# Antibody Fv variants against sporulation protein YabP

Target, YabP from Lachnospiraceae: MEEQRQRAKPHKVMLDKRAHAMISGVQEVVSFDEKEVILETEQGTLTIKGEDLKVSRLTVEQGEVDIGGRMDSFVYSESRGRKAQGESFLGRLFK

Starting Fv, numbered sequentially along each chain: VH: EVQLQQSGAELVRPGASVKLSCTTSGFTIKDYNIHWVKQRPEQGLEWIGRLLTRVDKAKYDPKFQGKATITVDTSSNTAYLHLSSLTSEDTAVYYCDGYRFLNMLTYWGPGTSVTVSS VL: DIVMTQSPSSLTVTTGEKVTMTCKSSQSLDDLFEGINALTWYQQKPGQSPKLLIYWGSRRASGVPDRFTGSGSGTDFTLSISGVQAEDLAVYYCQNNYGSPFTFGAGTKLELK

Backbone model:
Amino acid sequence: MEEQRQRAKPHKVMLDKRAHAMISGVQEVVSFDEKEVILETEQGTLTIKGEDLKVSRLTVEQGEVDIGGRMDSFVYSESRGRKAQGESFLGRLFK
Amino acid sequence: EVQLQQSGAELVRPGASVKLSCTTSGFTIKDYNIHWVKQRPEQGLEWIGRLLTRVDKAKYDPKFQGKATITVDTSSNTAYLHLSSLTSEDTAVYYCDGYRFLNMLTYWGPGTSVTVSS
Amino acid sequence: DIVMTQSPSSLTVTTGEKVTMTCKSSQSLDDLFEGINALTWYQQKPGQSPKLLIYWGSRRASGVPDRFTGSGSGTDFTLSISGVQAEDLAVYYCQNNYGSPFTFGAGTKLELK
């Protein structure tokens, strides 16, 4: 069985007024605090930076995360496919 | 049949360093955050730090900064805890714990005993 | 740092009794996740590794009997065991999962008469 990938919605981000983000296709909440949320998605690791960030909704079965606060940036690194893990070199991006 | 295996007991002298290992089987270590926890004899649990393996970022309890270093080798599915400048206060069992938030999966290793004596 | 204070430090009870123990945090544990308390309870039986018991303040982990109930919010949390059984002999720890350092309480030791 292809574990949780079979049930995940496509990855999408809807951002309203830079104050509310509705995110689907989330495979893990890697880290969170008031200034940074790190999510694993089928399209790679998404780092969200901002101020007063709060997770207002989390649906475990559907992989949906809603984030409130002021959002400053949405940055993706390395594409996370099981087979494609090494194909994208985004994870080796150094700055 | 998911499990964490930890390296064997260590008997070391004061001032030395030790590197403990935690190897996963049945899952890919990069998919989990790795925590390390100390438990002195007949004492409670003490959080050392954790590594966000996906982005290779660690945080530590201030008490362990300079004492402990957590690393991972994803090719061997192994996390490490390095302890430096050992004293008798470091005599303890050290647990690794693999953690995923969304699935609420947690896998504790069996612990590694470290004894620091002269 | 978030300080986790557990009480009492130990309890001695008879099989079948109800047991209640508390965990207080120096900061609220519910501000980052609406409807989720970032508080975990572990059970550690003698000679064993800790085992997940309750997560998010009130959710039982897989395989945990219904007699275990986690409750509370903000800074005040309770673990209750209805009808304590012999196999419940253990030390119970709470842990803040809200922010680093992810500190543990000192534990509550449950003993049977």

All structures and binding effects here are computed predictions, with nothing measured experimentally.

## Heavy-chain K30T + light-chain E34W

With this variant, predicted affinity is sharply down. Light-chain E34 makes a backbone hydrogen bond with target V55 and rests against S56, while heavy-chain K30 has no steady contact. The variant cannot be placed reliably, so the cause is unclear. The starting design remains the template, meaning the best design so far.

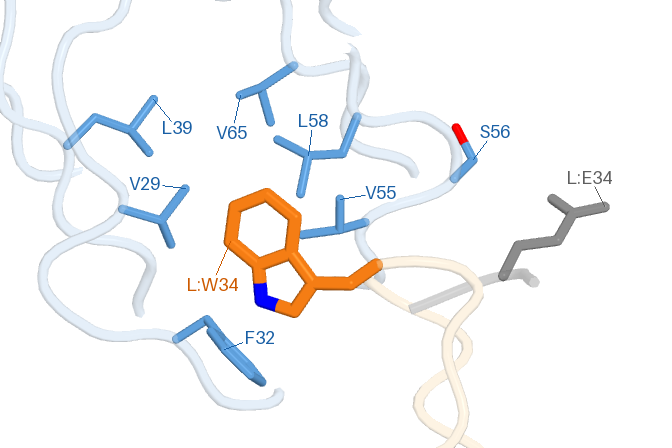
Light-chain E34W overlaid on the template pose near target V55 and S56, with the old side chain gray, the new orange and target residues blue. Each close-up shows one of several predicted models, with close polar atoms joined by dashes; a bond that most other predictions lack is treated as absent in the text.

## Heavy-chain Y99E + L102H

Were the binder to take on this pair, predicted binding would fall steeply. Heavy-chain Y99 has no lasting contact, but L102 reaches target V26, L58 and V60. Histidine may suit that hydrophobic patch poorly, though there is no dependable pose to check.

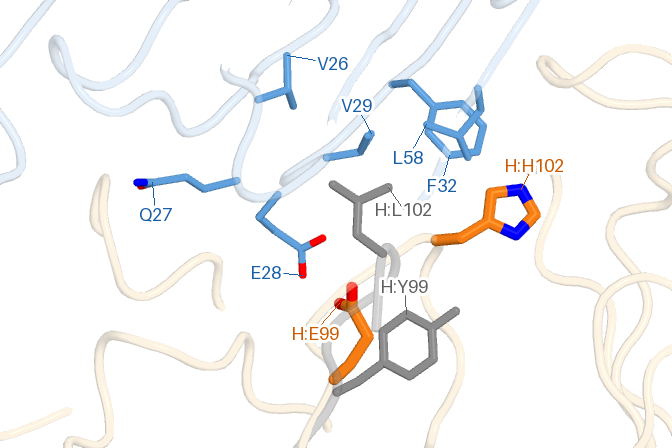
Heavy-chain Y99E + L102H overlaid on the template pose near target V26, E28 and L58.

## Heavy-chain R100P + F101G + L102Y

Predicted binding deteriorates greatly versus the template. The original residues hydrogen-bond to target Q27 and E28, and heavy-chain F101 covers target V29 and L58. Proline and glycine plausibly disturb this loop's shape, but no convincing complex emerges.

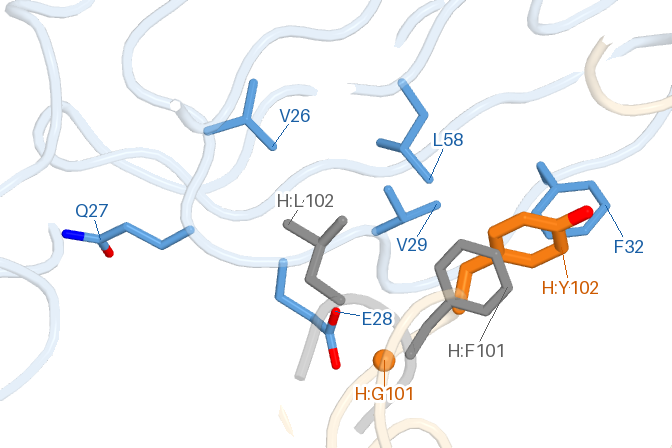
Heavy-chain F101G + L102Y overlaid on the template pose near target E28, V29 and L58.

## Heavy-chain K30R + light-chain E34P

Predicted affinity is up, and this variant becomes the template. Heavy-chain R30 gains a hydrogen bond to target S79. Light-chain P34 gives up the backbone hydrogen bond to target V55 but sits against V55 and S56. Proline may steady CDR-L1, although either replacement could explain the gain.

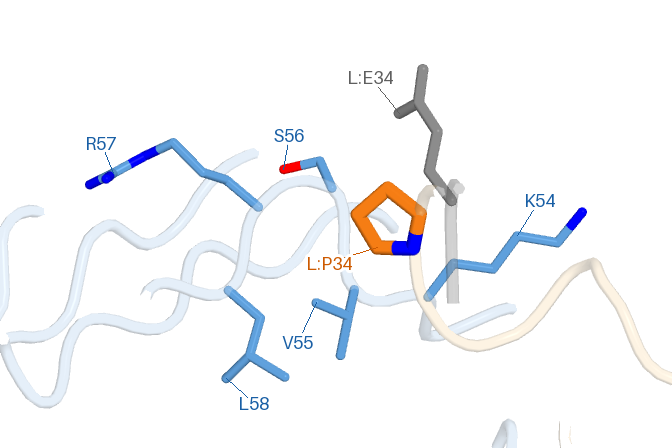
Light-chain E34P beside target V55 and S56.

## Heavy-chain V55I + light-chain L32S

Adopting these would bring a predicted loss of binding. Heavy-chain I55 meets target I38 just as valine does. Light-chain S32 still touches target F32 but loses leucine's backbone hydrogen bond to target V55, making the small polar residue the likelier cause.

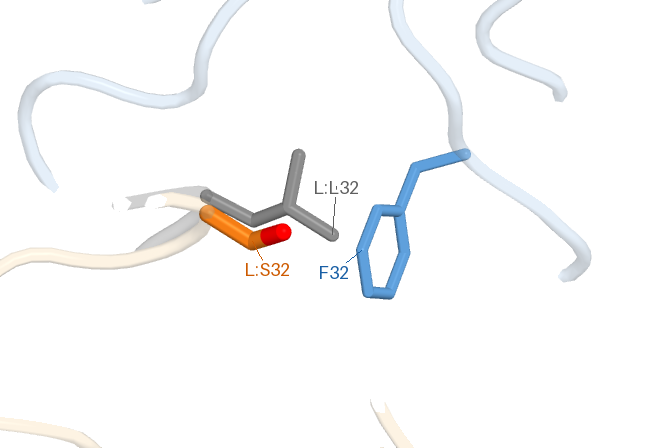
Light-chain L32S beside target F32.

## Heavy-chain N103F + light-chain L32F

Modelled binding improves over the template, and both replacements are carried forward. Heavy-chain F103 reaches target V60, where asparagine has no steady contact. Light-chain F32 keeps the backbone hydrogen bond and extends its packing from target F32 to D33, V37, L53, K54 and V55. Both rings probably bury more nonpolar surface.

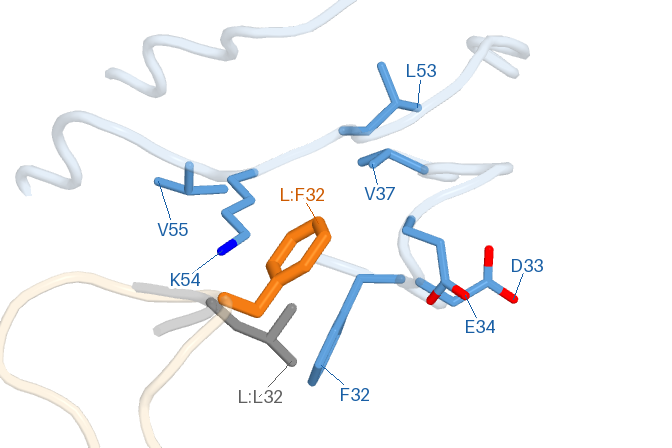
Light-chain L32F among target F32, V37, L53 and V55.

## Heavy-chain F103N + light-chain D31G

Here predicted affinity is down. Restoring heavy-chain N103 loses the contact with target V60, while light-chain position 31 only grazes target K54 either way. The pose shifts and light-chain F32 leaves target V37 and L53. Both the missing ring and glycine's flexibility could contribute.

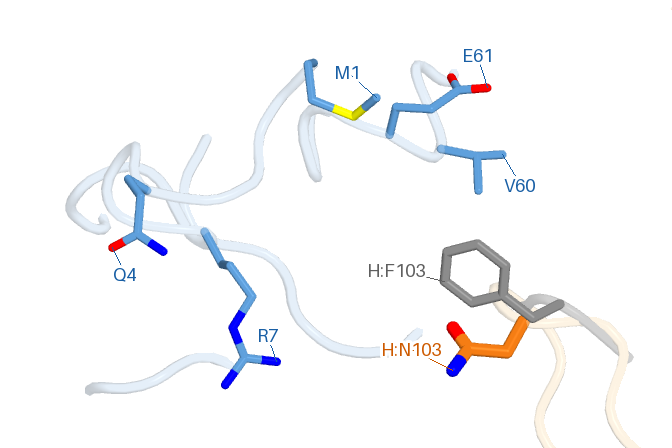
Heavy-chain F103N near target V60 and E61.

## Heavy-chain D31T + F101Y

Were these introduced, the expected result would be a large loss of binding. Heavy-chain T31 loses aspartate's salt bridge to target R80, along with its unfavorable proximity to E40. Heavy-chain Y101 keeps the backbone bond to target E28 but leaves F32, perhaps because its hydroxyl fits poorly. The pose moves, and heavy-chain R100 loses target Q27, E28 and E40.

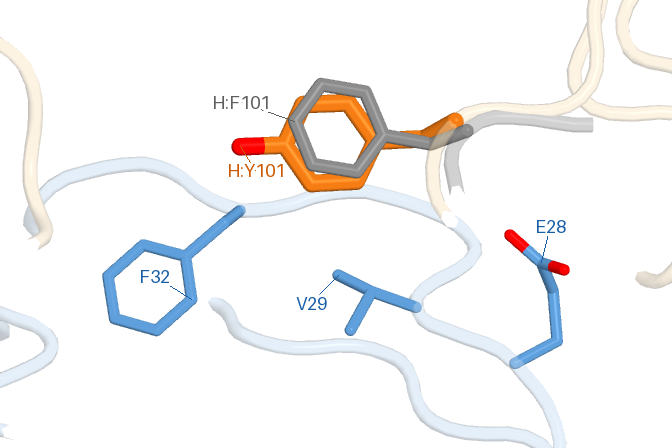
Heavy-chain F101Y near target E28, V29 and F32.

## Heavy-chain R54S + R100D + light-chain P34R

Computed binding deteriorates severely, leaving no trustworthy pose. In the template, both heavy-chain arginines form salt bridges with target E40, so removing them and adding an acid probably spoils the charge match. The proline lying against target V55 and S56 goes too.

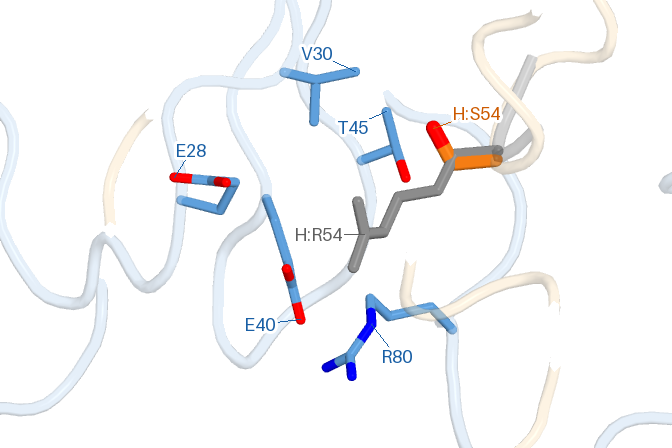
Heavy-chain R54S overlaid on the template pose near target V30, E40 and R80.

## Heavy-chain R54G + F101V + L102Q

Predicted affinity is far down. These replacements remove an arginine paired with target E40, shrink the side chain on target F32, and put a polar amide where leucine meets target V29 and L58. Any could matter, and the variant's placement is too uncertain to separate them.

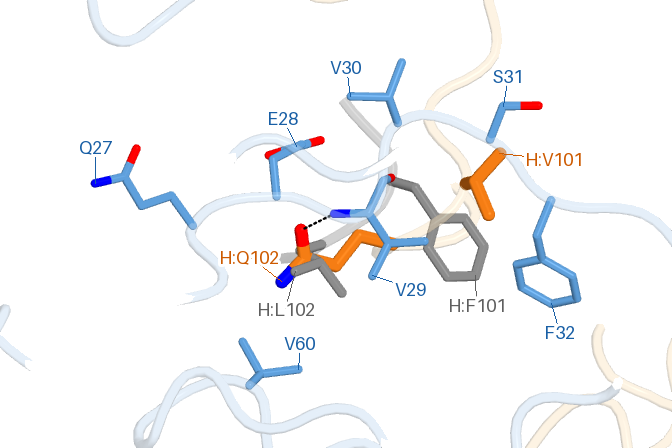
Heavy-chain F101V + L102Q near target E28, V29 and F32.

## Heavy-chain N33Y + light-chain P34D

Taking on this pair would greatly weaken predicted binding. Heavy-chain N33 hydrogen-bonds to the backbone of target V30, a job for which tyrosine may be too large. Aspartate replaces the proline ring beside target V55 and S56. No reliable pose shows the new contacts.

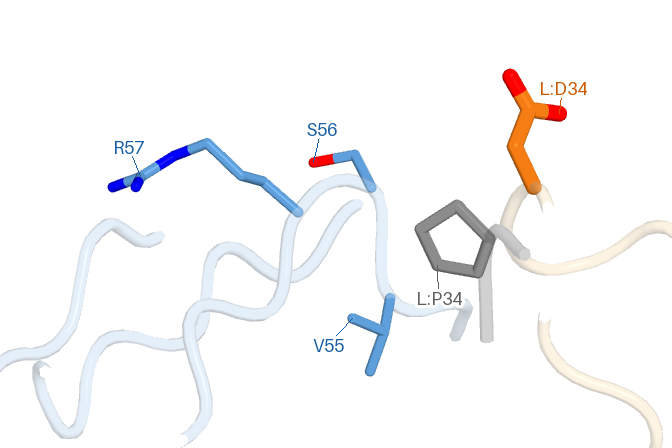
Light-chain P34D overlaid on the template pose near target V55, S56 and R57.

## Heavy-chain L52I + light-chain D31T

Modelled binding falls far below the template's. Heavy-chain L52 lies against target V30 and S31, which isoleucine hardly reaches, suggesting that the position of the branch matters. Light-chain T31 loses a marginal contact with target K54, and light-chain F32 slips off target V37 and L53.

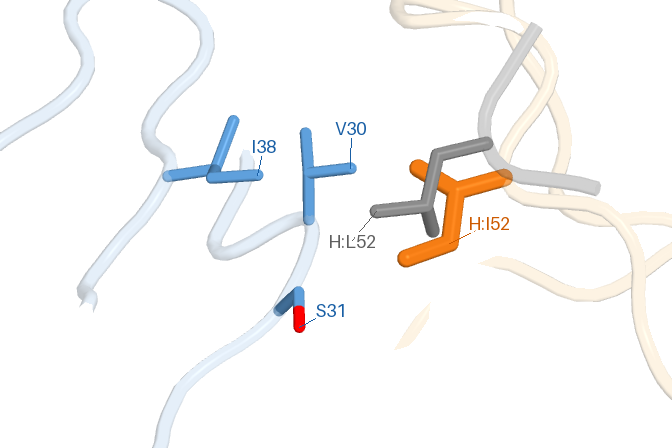
Heavy-chain L52I near target V30, S31 and I38.

## Heavy-chain R30Y + L102H

Computed affinity is sharply down. Heavy-chain Y30 touches target R80 and G81, whereas arginine only brushes E78. Heavy-chain H102 gains hydrogen bonds to the backbone of target Q27 and V60 but loses V29 and L58. Light-chain F32 also loses packing against target V37, L53 and V55. The new polar contacts apparently cannot repay the lost hydrophobic ones.

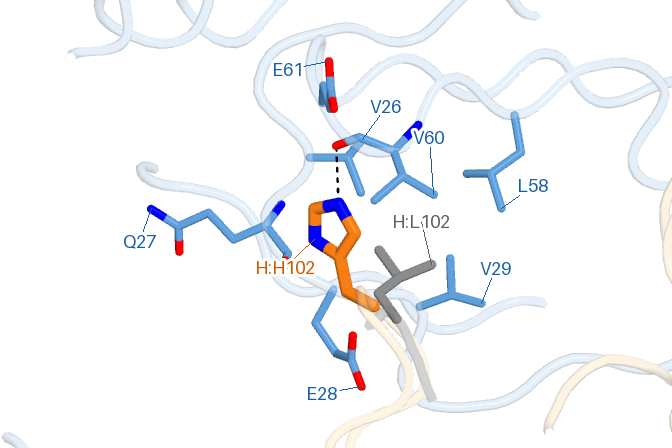
Heavy-chain L102H among target Q27, V29, L58 and V60.

## Heavy-chain D31K + light-chain F32L

Were the template to adopt these, predicted binding would weaken. Heavy-chain K31 loses the salt bridge to target R80 without pairing with E40. Light-chain L32 keeps its backbone bond, but its packing shrinks to target F32 alone, consistent with phenylalanine filling this site better.

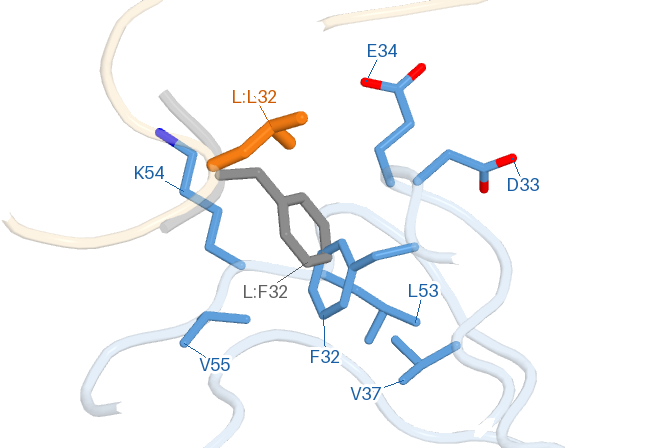
Light-chain F32L among target F32, V37, L53 and V55.

## Light-chain F32Y + F33V

Expected binding deteriorates versus the template. Light-chain Y32 retains its backbone bond but stops packing against target V37, L53, K54 and V55, possibly because its hydroxyl resists burial. Light-chain V33 still meets target F32, V55 and L58, though with a smaller side chain.

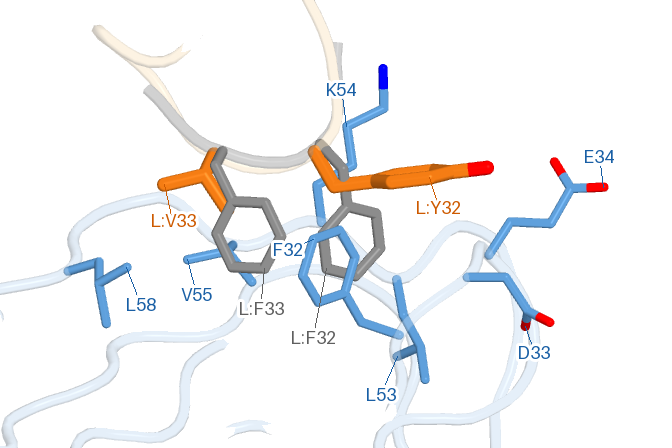
Light-chain F32Y + F33V near target F32, V55 and L58.

## Heavy-chain L105I + light-chain A38L + S100T

Predicted affinity is sharply up, and all three replacements are kept. Unlike alanine, light-chain L38 reaches the ring of target F32. Light-chain D31 gains a salt bridge to target K54, while light-chain F32 loses target V37. The other two replaced positions have no steady target contact before or after, but could shape their loops, so leucine cannot take sole credit.

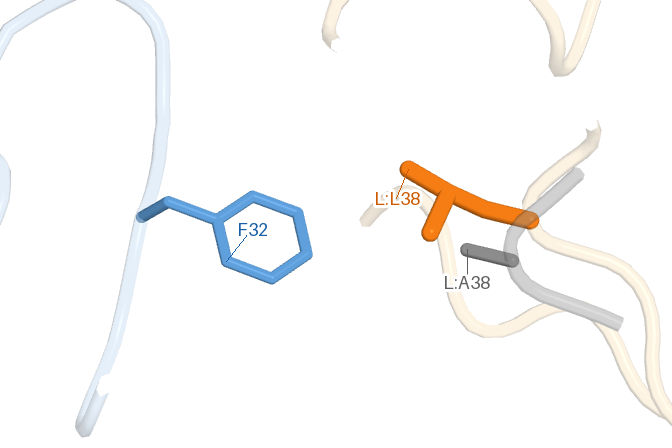
Light-chain A38L beside target F32.

## The final design and what YabP asks of a binder

The best design carries heavy-chain K30R + N103F + L105I and light-chain L32F + E34P + A38L + S100T, and is predicted to bind far better than the start.

Final sequence: VH: EVQLQQSGAELVRPGASVKLSCTTSGFTIRDYNIHWVKQRPEQGLEWIGRLLTRVDKAKYDPKFQGKATITVDTSSNTAYLHLSSLTSEDTAVYYCDGYRFLFMITYWGPGTSVTVSS VL: DIVMTQSPSSLTVTTGEKVTMTCKSSQSLDDFFPGINLLTWYQQKPGQSPKLLIYWGSRRASGVPDRFTGSGSGTDFTLSISGVQAEDLAVYYCQNNYGTPFTFGAGTKLELK

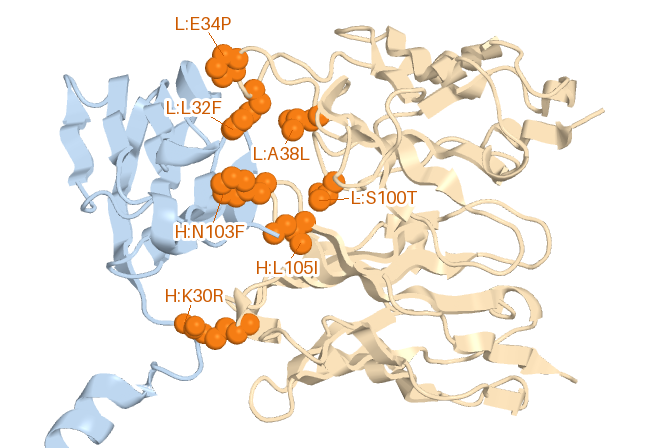
The final complex, with the target pale blue, the binder pale orange and side chains differing from the start as orange spheres.

The predictions favor hydrophobic coverage of target V29, F32, V55, L58 and V60. That means phenylalanine at heavy-chain 101 and 103 and light-chain 32 and 33, with leucine at heavy-chain 102 and light-chain 38. Heavy-chain L52 and light-chain P34 extend the packing.

They also favor keeping the hydrogen bonds to the target's strands, from the backbones of heavy-chain 101 and 102 to target E28, the backbone of light-chain 32 to target V55, and heavy-chain N33 to target V30. Complementary charges complete the interface: heavy-chain R54 and R100 pair with target E40, heavy-chain K57 and K59 with target E36 and D33, and light-chain D31 with target K54.

Every variant combines replacements, so single-position lessons are inferences. Still, the predictions argue against polar residues at heavy-chain 102, tyrosine or smaller side chains at heavy-chain 101 and light-chain 32, isoleucine at heavy-chain 52, and removing the arginines that face target E40.